The target is mobilization protein BmgB from Bacteroidales.

Target sequence: MKTIKNRNENGRPKKEAIDRWQYRASIKLGLIEYKALLRNASTAGLTISEYIRSALRNSTVKERLTTTHLQLITKLTGMANNLNQIAKRANQAGYFAAKTESETLAKEIDNVIKSIENGA

Starting minibinder: MSSLQDVLRREMREFRREDDEGILKPLAAIISSYISILRQSPDLSEEDEEILEEGEELIREYEQ

The two are predicted to dock like this:
């Protein structure tokens, strides 16, 4: 499937194609959702279509990974890299030094994982 | 009294519970590193050998 969005509109925002809403998406809503949509659009002084477009433009869909999640995952990845270095040094410096350092790091890793699970 | 074996068991338990690839990838690397460290231990019990084999298989399945 090739790009469906109108990528050819990047050059001139005044072009007629940019000013047209040419694509349609359809959804089915439950009664409660539909009434909320009507109420929210009316409260905002917008048509349903205007409200939906504004909401898409101004909101982020909650991804499984939030910005905070990405920061925590980056931190976890760095800790994994640190532990890998400790493991490599165990081949050279001995098991007991690697053991102590890895146990200390394990507590920090657990805290990060718990933060991800709780914050999600 | 948190032995590396206990740490490895805990991390493997968390790995089996997790569905997020962003977490699974670094966690797999962490588990692999703990296995590597433990394999160098001079004093592994039969139980330790079993958990290490289980961990190695878990990582193998994840990495294909």
């Amino acid at each position: 499937m090739k790009t469906i969005k109108n990528r050819n509109e990047n050059g001139r925002p005044k072009k007629e194609a940019i000013d047209r809403w040419q694509y349609r998406a359809s959804i089915k809503l439950g009664l409660i959702e539909y009434k909320a949509l009507l109420r929210n659009a009316s409260t905002a002084g917008l048509t349903i279509s205007e409200y939906i477009r504004s909401a898409l433009r101004n909101s982020t869909v909650k991804e499984r990974l939030t910005t905070t999640h990405l920061q925590l995952i980056t931190k976890l990845t760095g800790m994994a890299n640190n532990l890998n270095q400790i493991a490599k040094r165990a081949n050279q410096a001995g098991y007991f030094a690697a053991k102590t350092e890895s146990e200390t790091l394990a507590k920090e890793i657990d805290n990060v994982i718990k933060s991800i699970e709780n914050g999600a | 009294m948190s032995s590396l074996q206990d740490v490895l068991r805990r991390e493997m338990r968390e790995f089996r519970r997790e569905d997020d690839e962003g977490i699974l990838k670094p966690l797999a690397a962490i588990i692999s590193s703990y296995i590597s460290i433990l394999r160098q231990s001079p004093d592994l019990s039969e139980e330790d050998e079993e958990i290490l084999e289980e961990g190695e298989e878990l990582i193998r399945e994840y990495e294909q």

All structures and effects on binding described here were computed rather than measured, and they may be mistaken.

## Design 1

V7F+I23V ranked far better than the starting design. In the binder's first helix, Val7 had touched only the target's Ala106, whereas Phe7 also reached Lys107 and Asp110. In the second helix, the shorter Val23 kept target Ile73 but gave up Ile116. The ring's broader coverage is a plausible source of the gain, though neither change was tested alone. Both were carried forward as the running best.

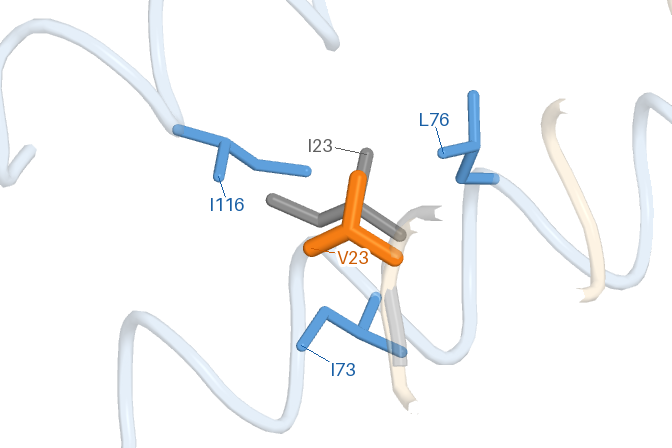
I23V beside Ile73, Leu76 and Ile116, with the old side chain gray, the new one orange and target residues blue. Only one of the repeated predictions is pictured each time, with dashes for its possible hydrogen bonds; the description keeps to bonds found in a majority of the models.

## Design 2

G22F+L38D was far inferior to the running best by the score, and the binder could no longer be placed reliably. In its second helix, Gly22 had grazed target Ile73, and Leu38 had grazed target Tyr95. A ring may not fit where glycine sat, and a carboxylate in place of leucine could disturb the binder's own fold.

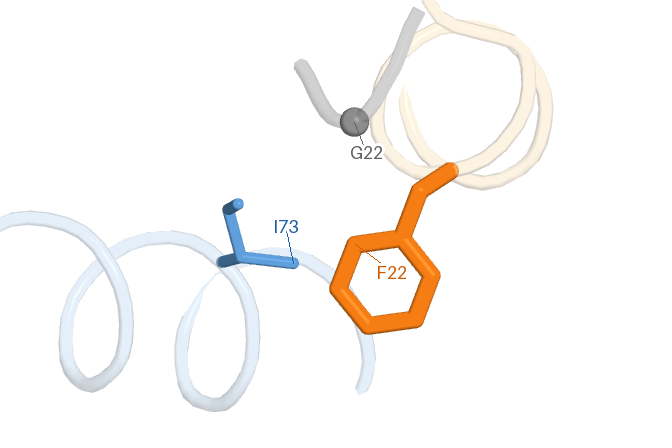
G22F next to target Ile73.

## Design 3

With R10M+D20L, the modelled interface deteriorated sharply, leaving no dependable binding arrangement. Binder Arg10 had formed a salt bridge with target Asp110, which neutral methionine cannot replace. Asp20, in a binder loop, had only brushed target Ile73. The missing bridge is the more obvious suspect, but leucine might also have upset the loop.

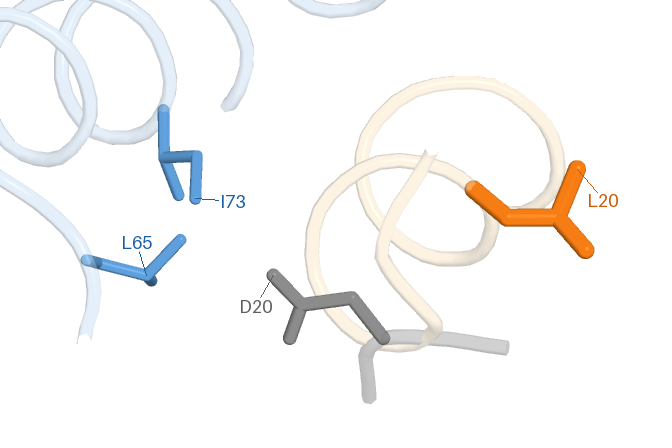
D20L, overlaid on the earlier design's pose, near target Leu65 and Ile73.

## Design 4

E14A+I35V ranked better than the running best. Glu14, in the binder's first helix, had rested against the target's Ile113 and Glu117, bringing like charges together. Ala14 made only glancing contact with them, so relief of repulsion probably outweighed the lost packing, and alanine also suits a helix. Neither isoleucine nor valine at binder position 35 touched the target steadily, though an indirect effect remains possible. This became the running best, with both changes retained.

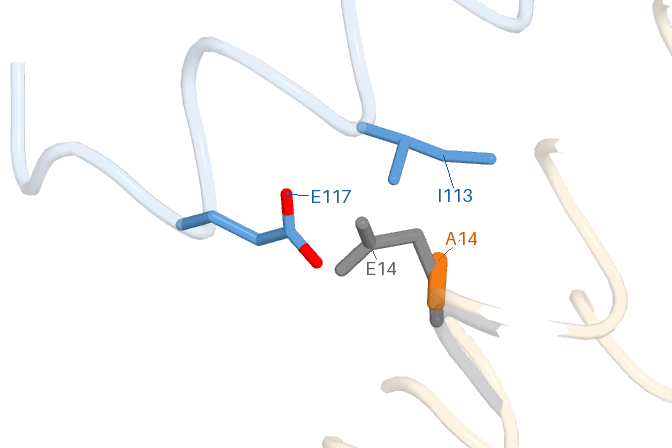
E14A opposite target Ile113 and Glu117.

## Design 5

E18P+S33G was expected to be a much weaker binder than the running best. Ser33, in the binder's second helix, had lain against target Leu83, while glycine only skimmed Leu83 and Ala87. Binder loop position 18 had no steady target contact before or after, yet neighbouring Arg17 lost its salt bridge to target Glu117. Proline may have reshaped the loop, and glycine may have loosened the helix.

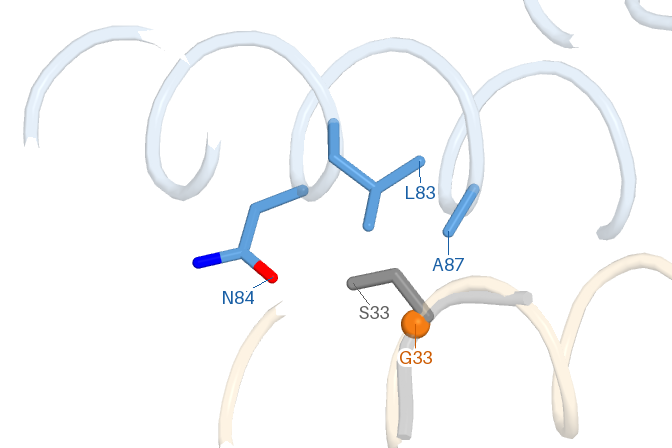
S33G facing target Leu83, Asn84 and Ala87.

## Design 6

R10S+S41T was predicted to be strongly deleterious, and the model did not settle on a convincing complex. Serine at binder position 10 is uncharged and too short to reproduce arginine's bridge to target Asp110. Threonine added a methyl group where binder loop residue Ser41 had met target Tyr95. That looks the milder change, which casts further suspicion on removing Arg10.

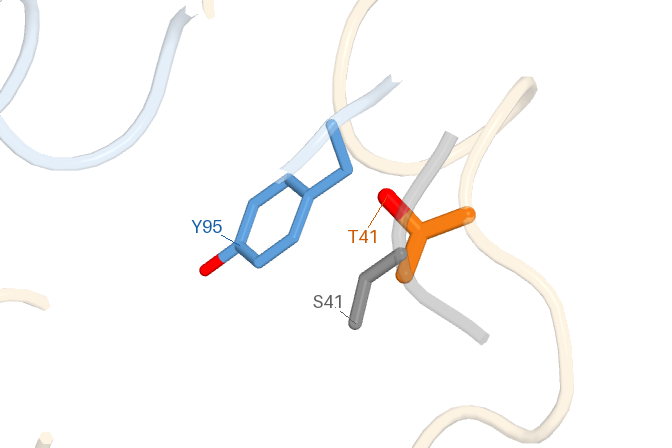
S41T, superimposed on the earlier design's pose, beside target Tyr95.

## Design 7

R10A+I30M ranked far worse than the running best, again without a trustworthy placement. Alanine removed the charge that paired with target Asp110. Binder Ile30 had nestled among the target's Leu76, Ala80, Leu83 and Ile109, a hydrophobic patch that flexible methionine might fill less snugly. Methionine, serine and alanine at position 10 had all given this result, suggesting that the arginine mattered, although each came with another change.

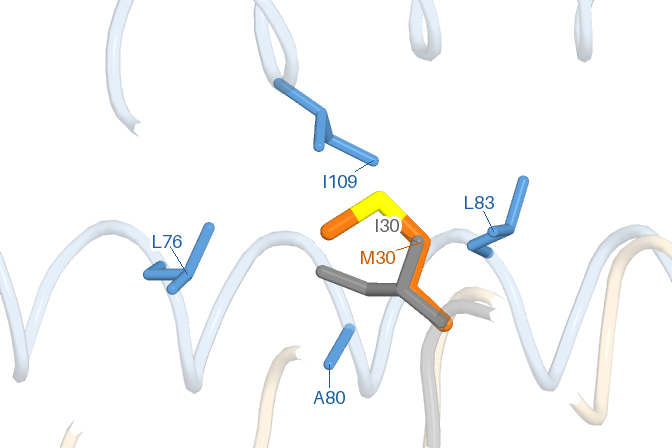
I30M, laid onto the earlier design's pose, among target Leu76, Ala80, Leu83 and Ile109.

## Design 8

The modelled interface deteriorated greatly with P26A+S33T, both in the binder's second helix. Pro26 had covered the target's Leu76 and Thr77, but alanine reached only Leu76. Thr33 kept target Leu83 and added a hydrogen bond to Asn84, while contacts along the binder's first helix shifted. The new bond evidently did not compensate, perhaps because proline's compact ring had helped seat the helix.

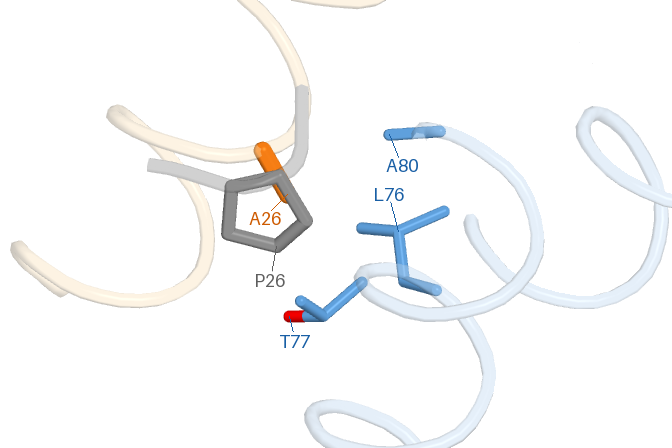
P26A against target Leu76, Thr77 and Ala80.

## Design 9

L4E+F7L ranked worse than the running best. Binder Leu4 had leaned on the target's Ser102 and Glu103. Glutamate there gained a salt bridge to target Lys99 and a hydrogen bond to Tyr95, but put its negative charge close to Glu103. Binder Leu7 held target Ala106 and Lys107 while losing Asp110. Repulsion and reduced packing may together have cost more than the new polar bonds returned.

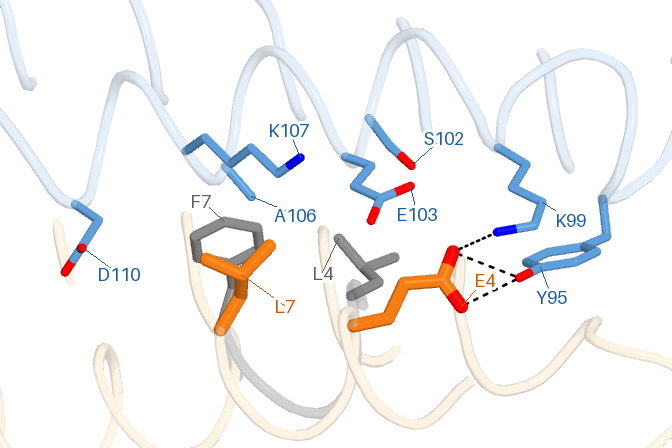
L4E+F7L with target Tyr95, Lys99, Ser102, Glu103, Ala106, Lys107 and Asp110.

## Design 10

By the score, P26A+Y34L was far inferior to the running best. Binder Ala26 again lost target Thr77. Binder Tyr34 had spanned the target's Leu83 and Ala106, which lie on different helices, whereas leucine touched only Leu83. Both changes thus thinned the packing of the binder's second helix, a likely explanation that cannot be divided between them.

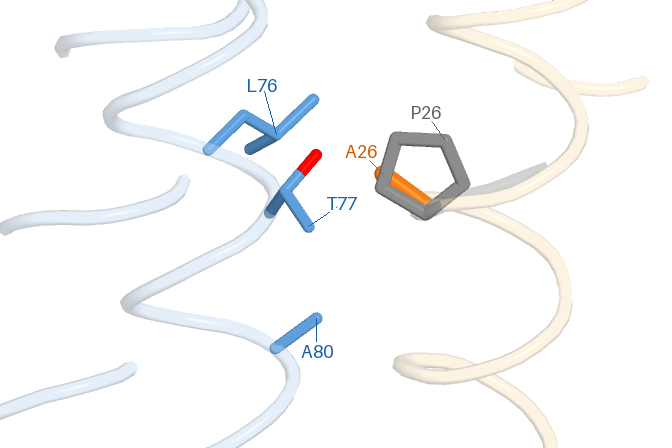
P26A near target Leu76, Thr77 and Ala80.

## Design 11

E11Y+Q40M was predicted to bind much more weakly than the running best. Binder Glu11 had contacted the target's Asp110 and Ile113, despite sharing the aspartate's charge. Tyrosine removed that repulsion but found no steady partner. Binder Met40 kept target Ala90 and Tyr95 and lost Asn91, whose amide is a more natural match for glutamine. Binder Phe7 also shifted from target Lys107 and Asp110 to Ile109 and Ile113, suggesting that the first helix had moved.

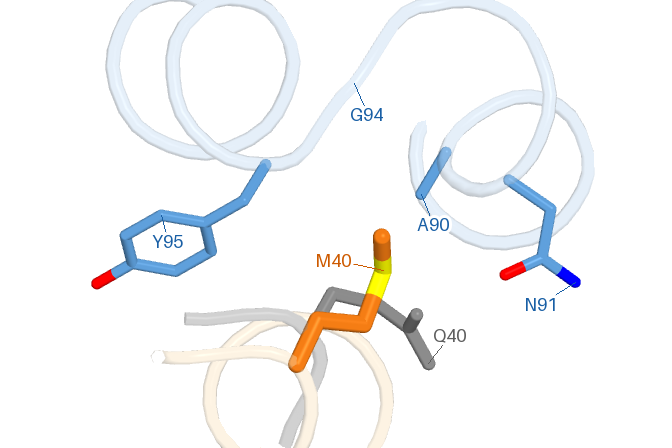
Q40M beside target Ala90, Asn91, Gly94 and Tyr95.

## Design 12

F7V+V23L ranked far below the running best. Restoring valine at binder position 7 left target Ala106 as its only partner. Binder Leu23 reached further than valine, adding the target's Leu72 and Ile116 to Ile73. However, binder Pro26 lost target Thr77 and binder Ile30 lost target Leu76, so the larger side chain may have levered the second helix out of its seat.

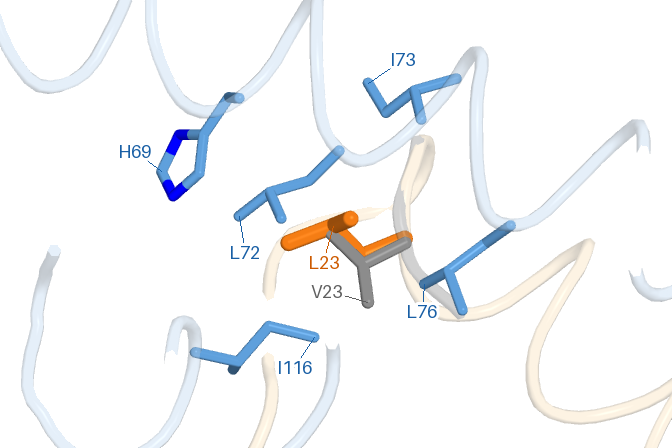
V23L, with the old binder laid onto the new pose, among target His69, Leu72, Ile73, Leu76 and Ile116.

## Design 13

L4R+V23M was predicted to be highly deleterious, and the binder's position became uncertain. Arginine put a long, charged side chain where binder Leu4 had lain on target Ser102 and Glu103, potentially near the like-charged Lys99. Methionine lengthened binder residue 23 beside target Ile73. Isoleucine, leucine and methionine there all belonged to designs ranked well below the running best, hinting that valine's small size suited the site.

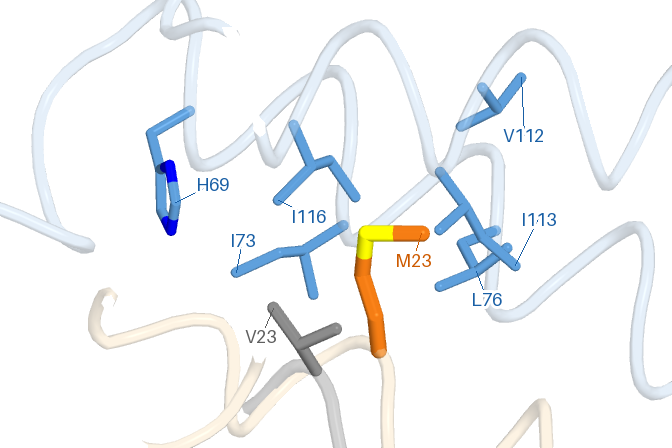
V23M, overlaid on the earlier design's pose, near target His69, Ile73, Leu76 and Ile116.

## Design 14

F7T+Y34L was far inferior by the score and yielded no credible docking geometry. Binder Phe7 and Tyr34 had both touched target Ala106, one from each binder helix. Shrinking them together may have left that region poorly covered, and threonine is also a modest helix former.

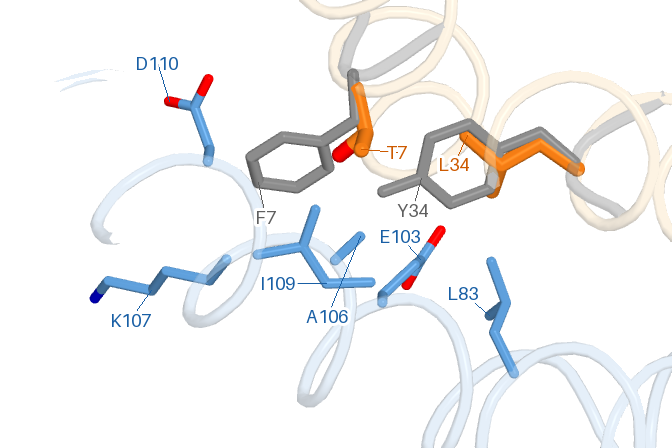
F7T+Y34L, superimposed on the earlier design's pose, with target Leu83, Ala106, Lys107 and Asp110.

## Design 15

F7N+E11N was predicted to be roughly neutral, and the running best was kept. Binder Asn7 touched only target Ala106, while binder Asn11 lightly brushed the target's Ile109, Asp110 and Ile113. Further along, binder Ser36 gained a hydrogen bond to target Asn91. That bond and the relief of repulsion at Asp110 may have offset the lost packing. An aromatic ring at position 7 was therefore not indispensable, and size alone cannot explain the results there.

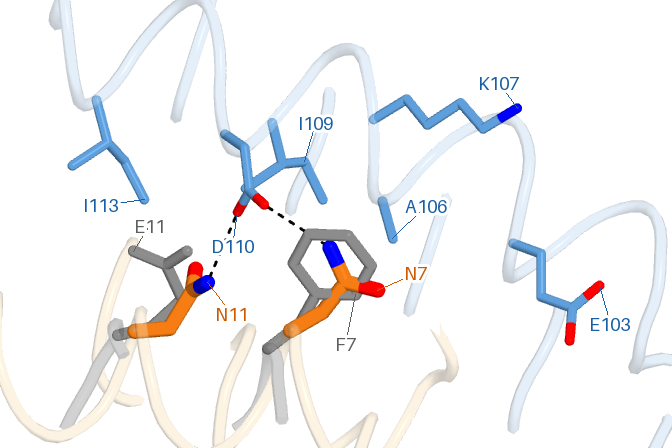
F7N+E11N facing target Ala106, Lys107, Ile109, Asp110 and Ile113.

## Design 16

S33Y+Q40Y ranked far worse than the running best, with no reliable model of the complex. Binder Ser33 had sat close against target Leu83, where a tyrosine probably had too little room. The other ring replaced binder Gln40 beside the target's Ala90, Asn91 and Tyr95, and could have crowded that edge as well.

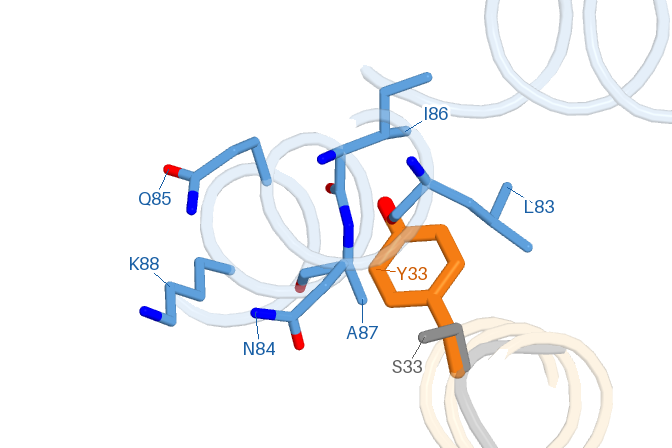
S33Y, laid onto the earlier design's pose, near target Leu83, Asn84, Ala87 and Lys88.

## What the predictions favor

The best overall was design 4, which carried V7F+E14A+I23V+I35V, ranked far better than the start and had a confidently predicted interface.

Final sequence: MSSLQDFLRREMRAFRREDDEGVLKPLAAIISSYVSILRQSPDLSEEDEEILEEGEELIREYEQ

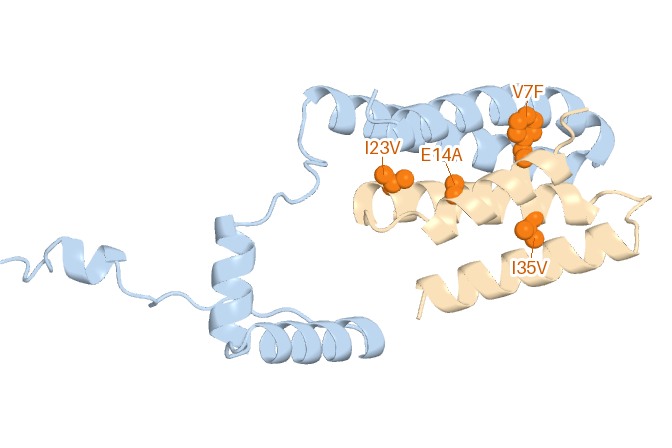
The whole final complex, with the target pale blue, the binder pale orange and side chains that differ from the start as orange spheres.

Because changes came in pairs, the preferences at single positions are inferences. Along the binder's second helix, the predictions favor a close, largely hydrophobic fit: a small valine at 23 against target Ile73, proline at 26 over Leu76 and Thr77, isoleucine at 30 in the patch around Ala80, and tyrosine at 34 spanning Leu83 and Ala106. Serine was preferred at 33, where glycine, threonine and tyrosine all accompanied large losses. Binder Ile37, Gln40, Ser41 and Pro42 gathered around target Tyr95, with glutamine also meeting Asn91.

Along the first helix, the predictions favor leucine over a charged residue at 4, and phenylalanine at 7 across the target's Ala106, Lys107 and Asp110, although asparagines at 7 and 11 together did about as well. The acidic stretch of the target appears to want positive partners, with binder Arg10 bridging to Asp110 and Arg17 to Glu117, and a small neutral residue at 14. The things to avoid are removing Arg10, placing an acid opposite Glu117, trimming Pro26 or Tyr34, and adding bulk at 23 or 33, even when a change offers a new contact.